The target is a Peptidase S12 Pab87-related C-terminal domain-containing protein from a Poribacteria bacterium, with this sequence: MHHQGGQTLTALRLEQKSVEQINTATYSDYVGEYDYGHGAILTITKEGGQLLAQMTGQPKFEIFPESETKFFWKVVNAQVTFVKNNKGNISKIIHHQAGAEIQAPKIK

The starting design is a helical minibinder of 77 residues: SEEELIKELLEEMVKFMKEKGVSDEEIEELKEDIKNLVIEFIKENPASKEEILLFFKSDLRFMYVILMDKLEKRKSQ

Predicted starting complex, target first:
């Protein structure tokens, strides 16, 4: 006799959904300010388990995980990668957009 | 039309650059680079005209950084 209890299947689906979530424990490591030069600072904040990005004088937008360290905007075709230094601390981002690459050191 | 959208985005970028103190000579030096960025932005962001304009205005600072880096590289060569 096989068991097809919906409660068992429901528990497995909920557990799989939780496992599929990106590990957000590192999000607080990404919070800070990143200096693009020319007076442009990208500010990363964490709100409700989400990362938000705000360029100087521009609106705040949510960025979404492509991996634990790579995030993208949905409003424009742009991506940032958070990069660790030799001590394991986030030291910069690499921003990709419009065929360009900007490295922005973390300043706070 | 796409031509009208390109014109509007060019005007927004030039306006922003002037507000940041970029000279007319520097803007002329970058005119093809600005045009290429605008065209690429439209290509990479398929959306309504209104949405593209809104998103471009929200991305002016990044485009400015790209353009200033290009200008600096040309001056340092």
């Amino acid at each position: 006799m096989h068991h097809q209890g919906g409660q068992t299947l429901t528990a497995l689906r909920l557990e799989q959904k939780s496992v599929e979530q990106i590990n957000t424990a590192t999000y607080s490591d990404y919070v800070g300010e990143y200096d693009y030069g020319h007076g442009a600072i990208l500010t990363i904040t964490k709100e409700g388990g989400q990362l938000l990005a705000q360029m100087t004088g521009q609106p705040k937008f949510e960025i979404f995980p492509e991996s634990e360290t790579k995030f993208f905007w949905k409003v424009v075709n742009a991506q940032v990668t958070f990069v660790k230094n030799n001590k394991g601390n986030i030291s910069k981002i690499i921003h990709h957009q419009a065929g360009a690459e900007i490295q922005a050191p973390k300043i706070k | 039309s796409e031509e009208e959208l390109i014109k509007e985005l060019l005007e927004e970028m030039v306006k922003f650059m002037k507000e940041k103190g970029v000279s007319d000579e520097e803007i002329e030096e970058l005119k093809e680079d600005i045009k290429n960025l605008v065209i690429e932005f439209i290509k990479e962001n398929p959306a309504s005209k209104e949405e593209i304009l809104l998103f471009f205005k929200s991305d002016l600072r990044f485009m400015y950084v790209i353009l200033m880096d290009k200008l600096e590289k040309r001056k340092s060569q």

The site combines target strands, bearing Tyr36, Met55, His95, Gln97 and Ile102, with loops that include His38, Gln58, Pro59, Phe61, Val75 and Val76. The binder meets it mainly through helix 3. All structures here are predicted, and every binding outcome is computed from them rather than measured. Each design is made from, and compared with, the best so far, called the parent sequence.

## Design 1: Phe41 and Leu60

Changing Phe41 to Trp and Leu60 to Asp gives a predicted loss in binding. On helix 2, the larger ring keeps its contact with target Val76 and also reaches Ala98. Position 60, on helix 3, only grazes target Gln58 with either side chain, while binder Ser58 loses target Phe61. Aspartate favors a helix less than leucine does, but neither edit can be blamed separately.

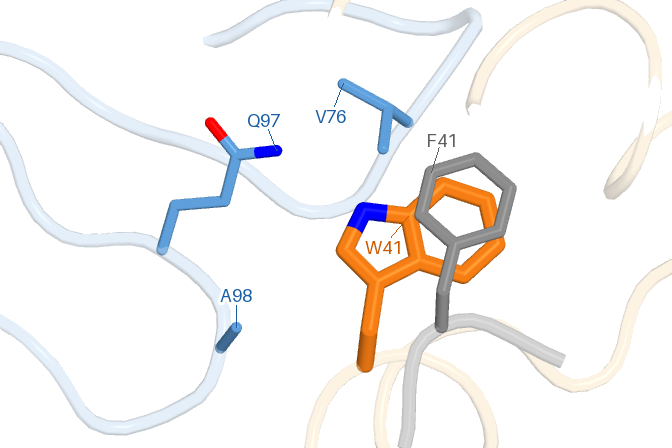
Phe41 to Trp near target Val76, Gln97 and Ala98, with the old side chain gray, the new one orange and target residues blue. Here and below, any dashes link polar atoms that lie close in one sampled model; some don't hold up in repeat predictions, and the text doesn't count them.

## Design 2: Phe62 and Ile66

With Phe62 to Leu and Ile66 to Val, the design underperforms in silico. Both helix 3 positions keep their target partners: Leu62 adds Gln97 to Tyr36 and His95, and Val66 adds Ile102 to Ala100. However, binder Phe55 loses target Val75, and binder Ser58 loses target Pro59 and Phe61. The smaller side chains may seat the helix differently, at the expense of its earlier turns.

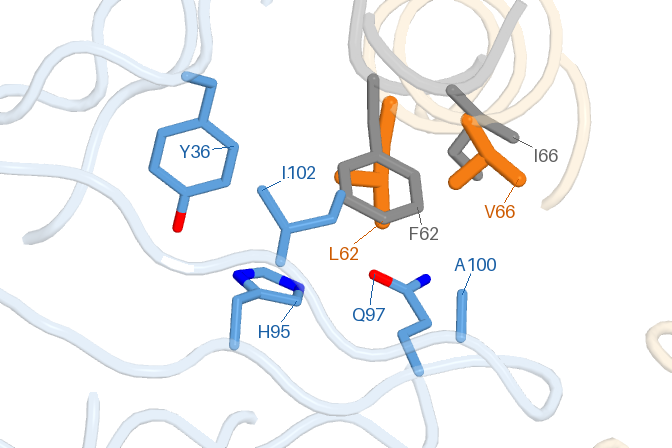
Phe62 to Leu and Ile66 to Val, with target Tyr36, His95, Gln97, Ala100 and Ile102.

## Design 3: Val65 and Met68

Val65 to Gln together with Met68 to Ser is predicted to impair binding severely. In the parent sequence, both residues lie against target His38, and Val65 also meets Ile102. The variant cannot be placed reliably on the target. Making this nonpolar stretch of helix 3 polar probably removes useful burial.

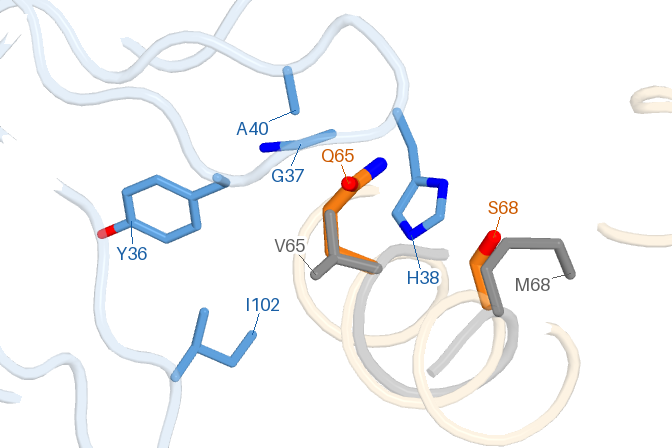
Val65 to Gln and Met68 to Ser, with target Tyr36, His38 and Ile102.

## Design 4: Leu60 and Phe62

Computed binding goes down sharply with Leu60 to Pro and Phe62 to Arg, and no dependable binding arrangement emerges. Leu60 has little target contact to lose, but proline lacks the amide hydrogen that a helix needs. Arginine puts a charge where Phe62 rests against target Tyr36 and His95. Either could account for the loss.

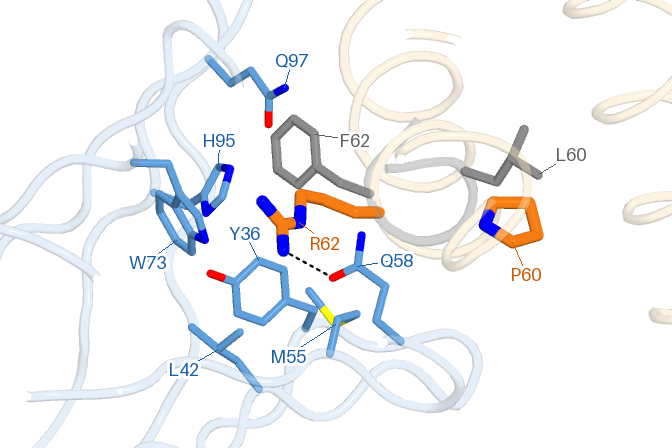
Phe62 to Arg and Leu60 to Pro, with target Tyr36, Met55, Gln58 and His95.

## Design 5: Asp59

Asp59 to Leu ranks lower than the parent sequence. The aspartate on helix 3 hydrogen-bonds to target Gln97, whereas leucine simply leans against Gln97 and Val76. Binder Glu44 gains a hydrogen bond to the backbone of target Ala98, but binder Ser58 loses target Pro59. In this setting, the new contacts apparently do not repay those given up.

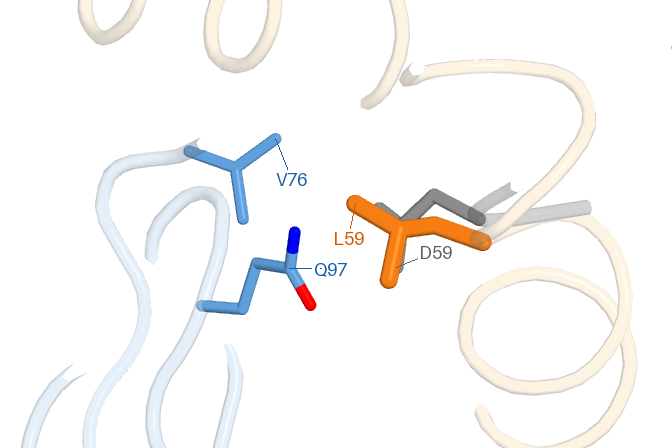
Asp59 to Leu beside target Val76 and Gln97.

## Design 6: Phe55 and Arg61

Phe55 to Leu with Arg61 to Gly brings a predicted gain. Leu55 keeps the contact with target Val75. Arg61 lies across target Ala40, Met55 and Thr56, while glycine only skims Met55 and Gln58. Binder Phe62 now reaches target Leu42, and binder Ile66 reaches target Gln97, though binder Asn45 loses its hydrogen bond to the backbone of target Asn77.

Removing a long, charged side chain may let helix 3 settle closer, but the edits are not tested apart. Both enter the parent sequence.

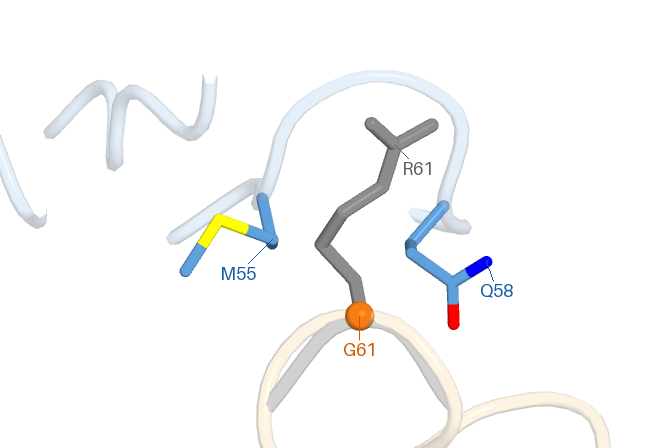
Arg61 to Gly near target Met55 and Gln58, with the old binder laid onto the new pose.

## Design 7: Phe16 and Ile66

Combining Phe16 to Lys with Ile66 to Gly produces a large predicted loss, leaving the binder's position uncertain. Phe16, on helix 1, hardly reaches target Gln58, so a charge there may instead disturb the binder's own fold. Glycine removes the side chain that meets target Gln97 and Ala100, and may also loosen helix 3.

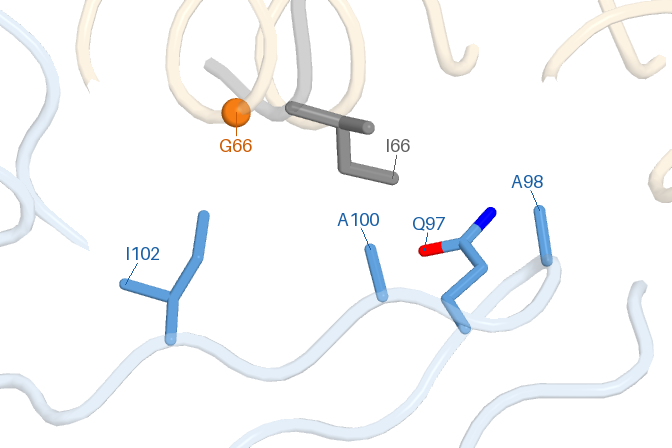
Ile66 to Gly, with target Gln97, Ala100 and Ile102.

## Design 8: Glu40, Met63 and Ile66

The design carrying Glu40 to Gln, Met63 to Phe and Ile66 to Val outperforms the parent sequence in silico. Neither Glu40, on helix 2, nor Met63, on helix 3, holds a steady target contact. Now Gln40 meets target Ala98, and Phe63 covers Gln97 and Ala98. Val66 keeps target Ala100 and trades Gln97 for Ile102. Binder Glu44 and Asn45 also gain hydrogen bonds to the target backbone, although binder Phe62 leaves target Leu42 and Met55.

Better coverage around target Ala98 may explain the gain. Valine at 66 also appears in the lower-ranking design 2, so it cannot be assumed to help by itself. All three edits are carried forward.

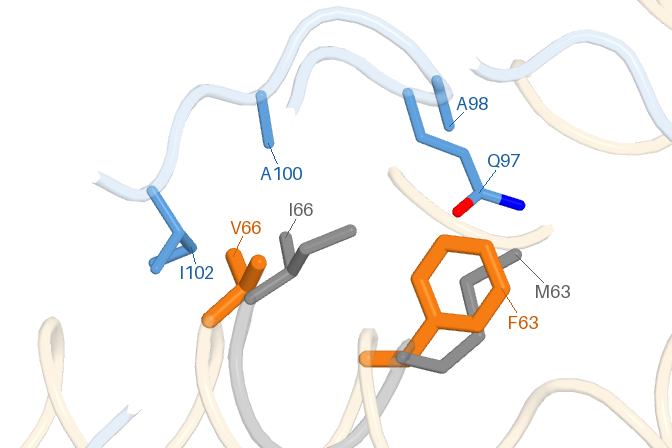
Ile66 to Val and Met63 to Phe, with target Gln97, Ala98, Ala100 and Ile102.

## Design 9: Glu72

Glu72 to Asp leaves computed binding essentially unchanged. Late in helix 3, glutamate rests against target His38, and the shorter aspartate scarcely reaches it. That contact seems to contribute little in this pose, and Glu72 stays.

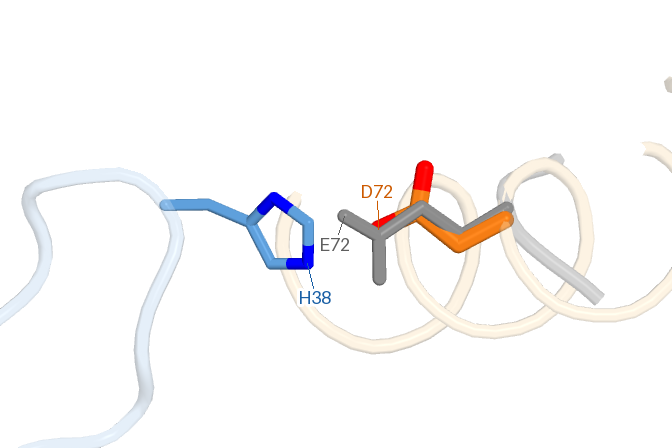
Glu72 to Asp beside target His38.

## Design 10: Asp59

Asp59 to Leu, made on the current parent sequence, is predicted to improve binding. The pose shifts, and the hydrogen bond to target Gln97 gives way to nonpolar contacts with target Phe61, Val75 and Val76. The backbone of Leu59 hydrogen-bonds to target Gln58. Binder Phe62 gains target Met55, Trp73 and Val76, while helix 2 loses contacts with target Asn77 and Ala98.

The same edit ranks lower in design 5. The intervening edits, perhaps including the room made by Gly61, apparently allow a pose in which leucine finds a hydrophobic patch. Leu59 joins the parent sequence.

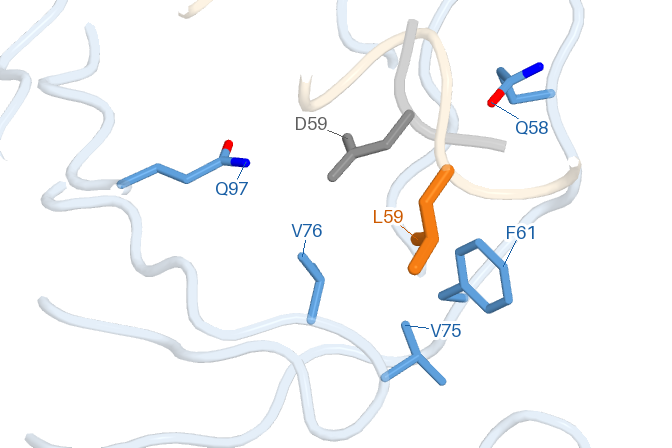
Asp59 to Leu, with target Gln58, Phe61, Val75, Val76 and Gln97.

## Design 11: Ser58

Ser58 to Ile ranks level with the parent sequence. The larger side chain keeps target Pro59 and adds Phe61, but binder Gly61 loses its backbone hydrogen bond to target Gln58. These changes may offset each other, and the edit is not retained.

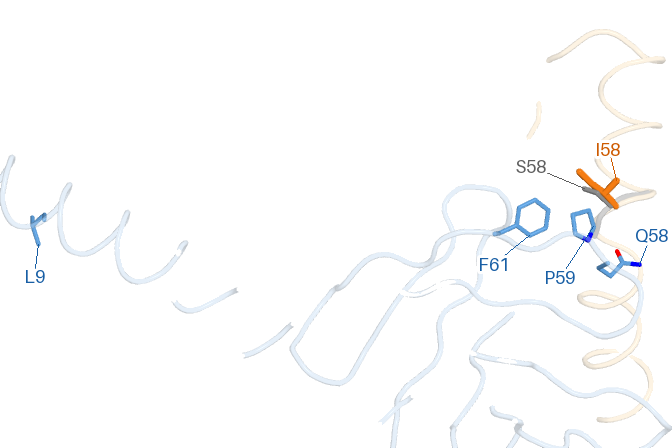
Ser58 to Ile near target Gln58, Pro59 and Phe61.

## Design 12: Glu51

Glu51 to Gln makes no appreciable difference in silico. Neither side chain, early in helix 3, has a lasting contact with the target, so the charge here appears dispensable. The parent sequence is unchanged.

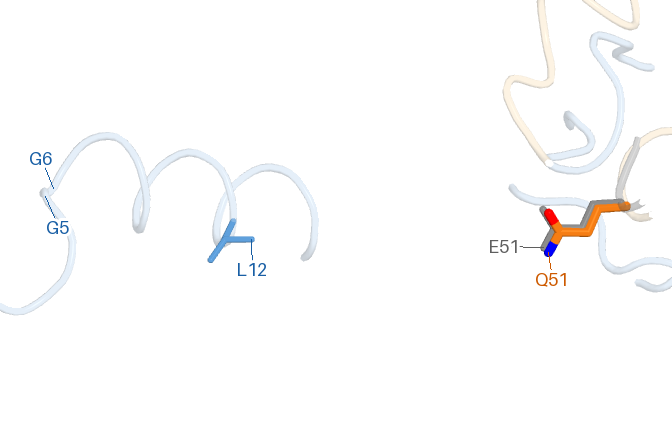
Glu51 to Gln, with target Gly5, Gly6 and Leu12.

## Design 13: Phe63

Computed binding holds steady with Phe63 to Ser. Since the pose shift, the ring only brushes target Val76 and Gln97, and serine just brushes Gln97. Binder Phe62 loses a backbone hydrogen bond to target Gln97 without evident cost. Phe63 is kept, though it now seems peripheral.

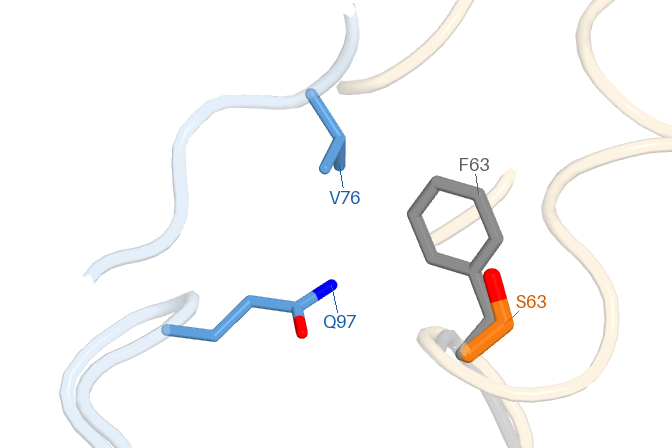
Phe63 to Ser near target Val76 and Gln97.

## Design 14: Glu44 and Tyr64

Glu44 to Asp with Tyr64 to Ile ranks far lower. Glu44, on helix 2, gives up only a marginal contact with target Asn77. Tyr64, on helix 3, lies against target His38 and Ala40 and hydrogen-bonds to the His38 backbone, and isoleucine preserves none of this. Losing the ring and its hydroxyl is the likelier cause, though the edit is not isolated.

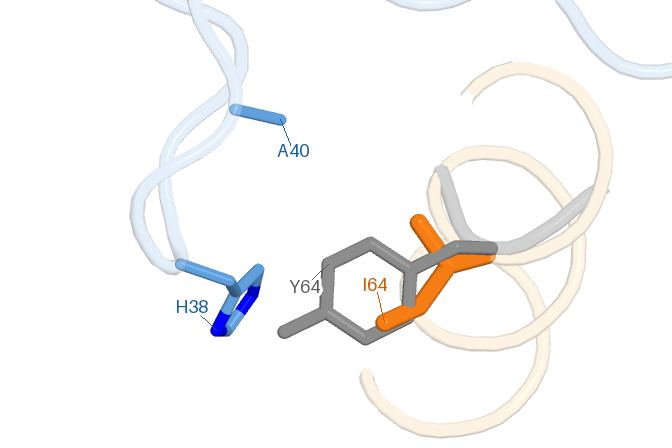
Tyr64 to Ile beside target His38 and Ala40.

## Design 15: Pro46

Pro46 to Glu causes a steep fall in computed binding, and the complex is no longer modelled convincingly. Pro46 has no stable target contact, so the interface does not explain the result. Its rigid ring may shape the loop between helices 2 and 3.

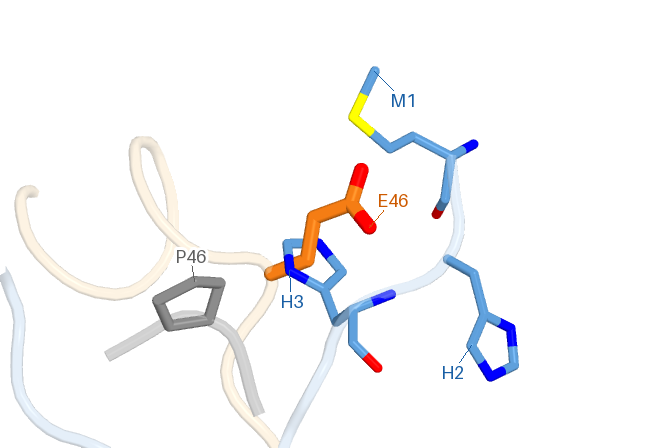
Pro46 to Glu, laid onto the earlier design's pose, with target Met1, His2 and His3.

## Design 16: Ser58

Ser58 to Thr gives neither a predicted gain nor a loss. Threonine adds a methyl group and meets target Pro59 as serine does. A new hydrogen bond from binder Glu44 to target Asn77 brings no clear benefit, and Ser58 remains.

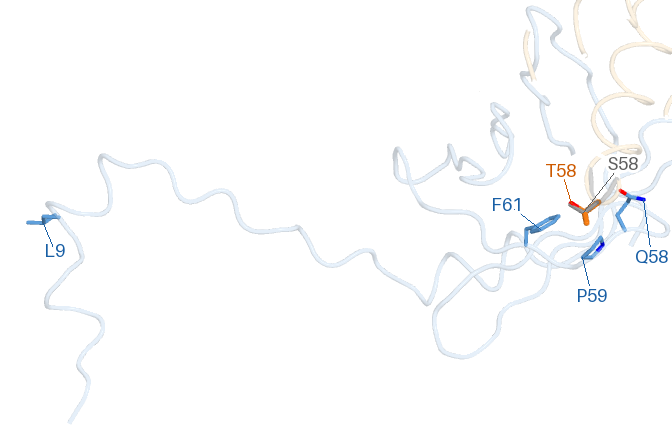
Ser58 to Thr near target Gln58, Pro59 and Phe61.

## Design 17: Ser58

Ser58 to Gly performs much like the parent sequence in silico. The contact with target Pro59 fades to a light touch, as faint as those with Gln58 and Phe61. With isoleucine, threonine and glycine all tolerated, this side chain seems to matter little. The edit is not adopted.

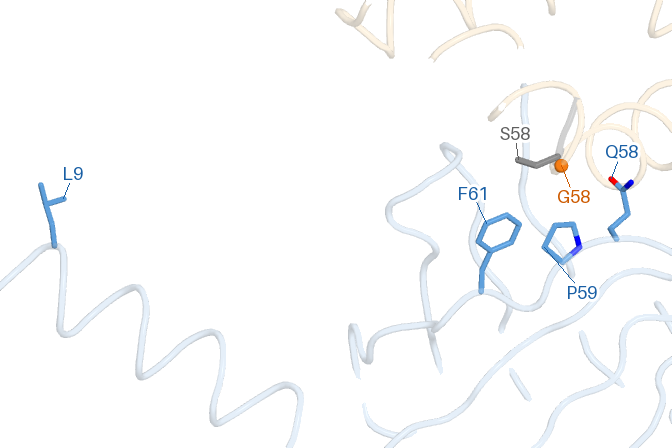
Ser58 to Gly near target Gln58, Pro59 and Phe61.

## Design 18: Glu51, Ser58 and Glu72

Together, Glu51 to Pro, Ser58 to Thr and Glu72 to Leu are predicted to impair binding greatly. Thr58 meets target Pro59 and Phe61, and is neutral alone in design 16. Leu72 still touches target His38 but loses the hydrogen bond that glutamate makes in this pose. Position 51 remains clear of the target, yet proline could distort helix 3 where glutamine does not. Suspicion therefore falls on Pro51, Leu72 or both.

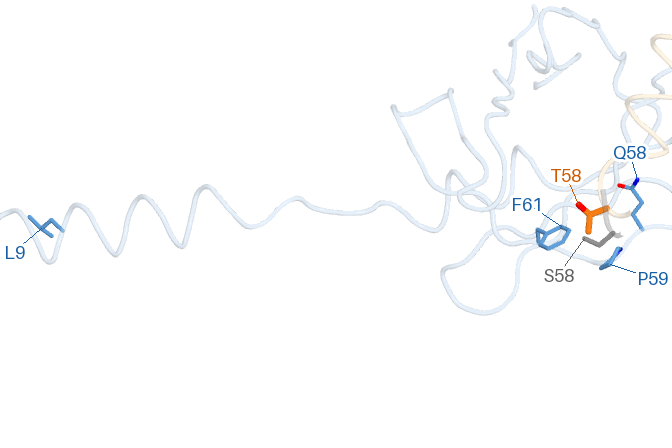
Ser58 to Thr, with target Gln58, Pro59 and Phe61.

## Design 19: Lys43

With Lys43 to Arg, the ranking stays about the same. The edit preserves a positive charge on helix 2, and neither residue engages the target consistently. Lys43 is retained.

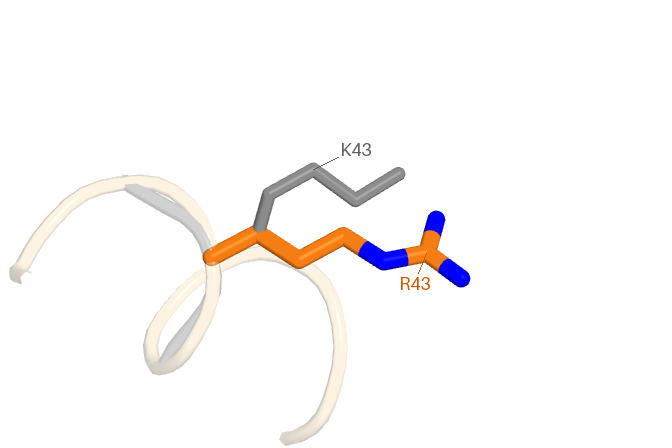
Lys43 to Arg, with no target residue close enough to be drawn.

## The resulting binder

Design 10 is the best overall, ranking far above the start with a confidently predicted interface. It carries Glu40 to Gln, Phe55 to Leu, Asp59 to Leu, Arg61 to Gly, Met63 to Phe and Ile66 to Val.

Its sequence is: SEEELIKELLEEMVKFMKEKGVSDEEIEELKEDIKNLVIQFIKENPASKEEILLLFKSLLGFFYVVLMDKLEKRKSQ

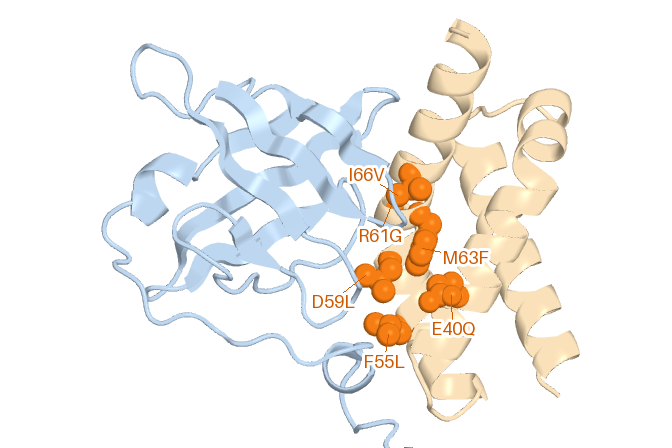
The whole final complex, with the target pale blue, the binder pale orange and side chains that differ from the start as orange spheres.

The predictions favor a helix that sits close to this target and presents a largely nonpolar face. Binder position 59 suits leucine, provided the pose lets it reach target Phe61, Val75 and Val76. Position 61 is glycine in the best design, and the binder backbone from 59 to 61 hydrogen-bonds to target Gln58. Position 62 suits an aromatic ring among target Met55, Phe61, Trp73, Val76 and His95.

Further along, the models favor tyrosine at binder position 64, against target His38 and Ala40. They also favor nonpolar side chains at 65, 66 and 68, with Val65 meeting target Tyr36, Met55 and Ile102, Val66 meeting Gln97, and Met68 meeting His38. An acidic residue at 72 can hydrogen-bond to target His38. Much of this evidence comes from combined edits, so individual preferences remain inferences.

Binder positions 43, 51, 58 and 63 accept the single substitutions tried. The predictions argue against polar or charged replacements at 62, 65 and 68, glycine at 66, and proline within helix 3. They also favor keeping Pro46 and probably Phe16, which may support the interface through the binder's own fold.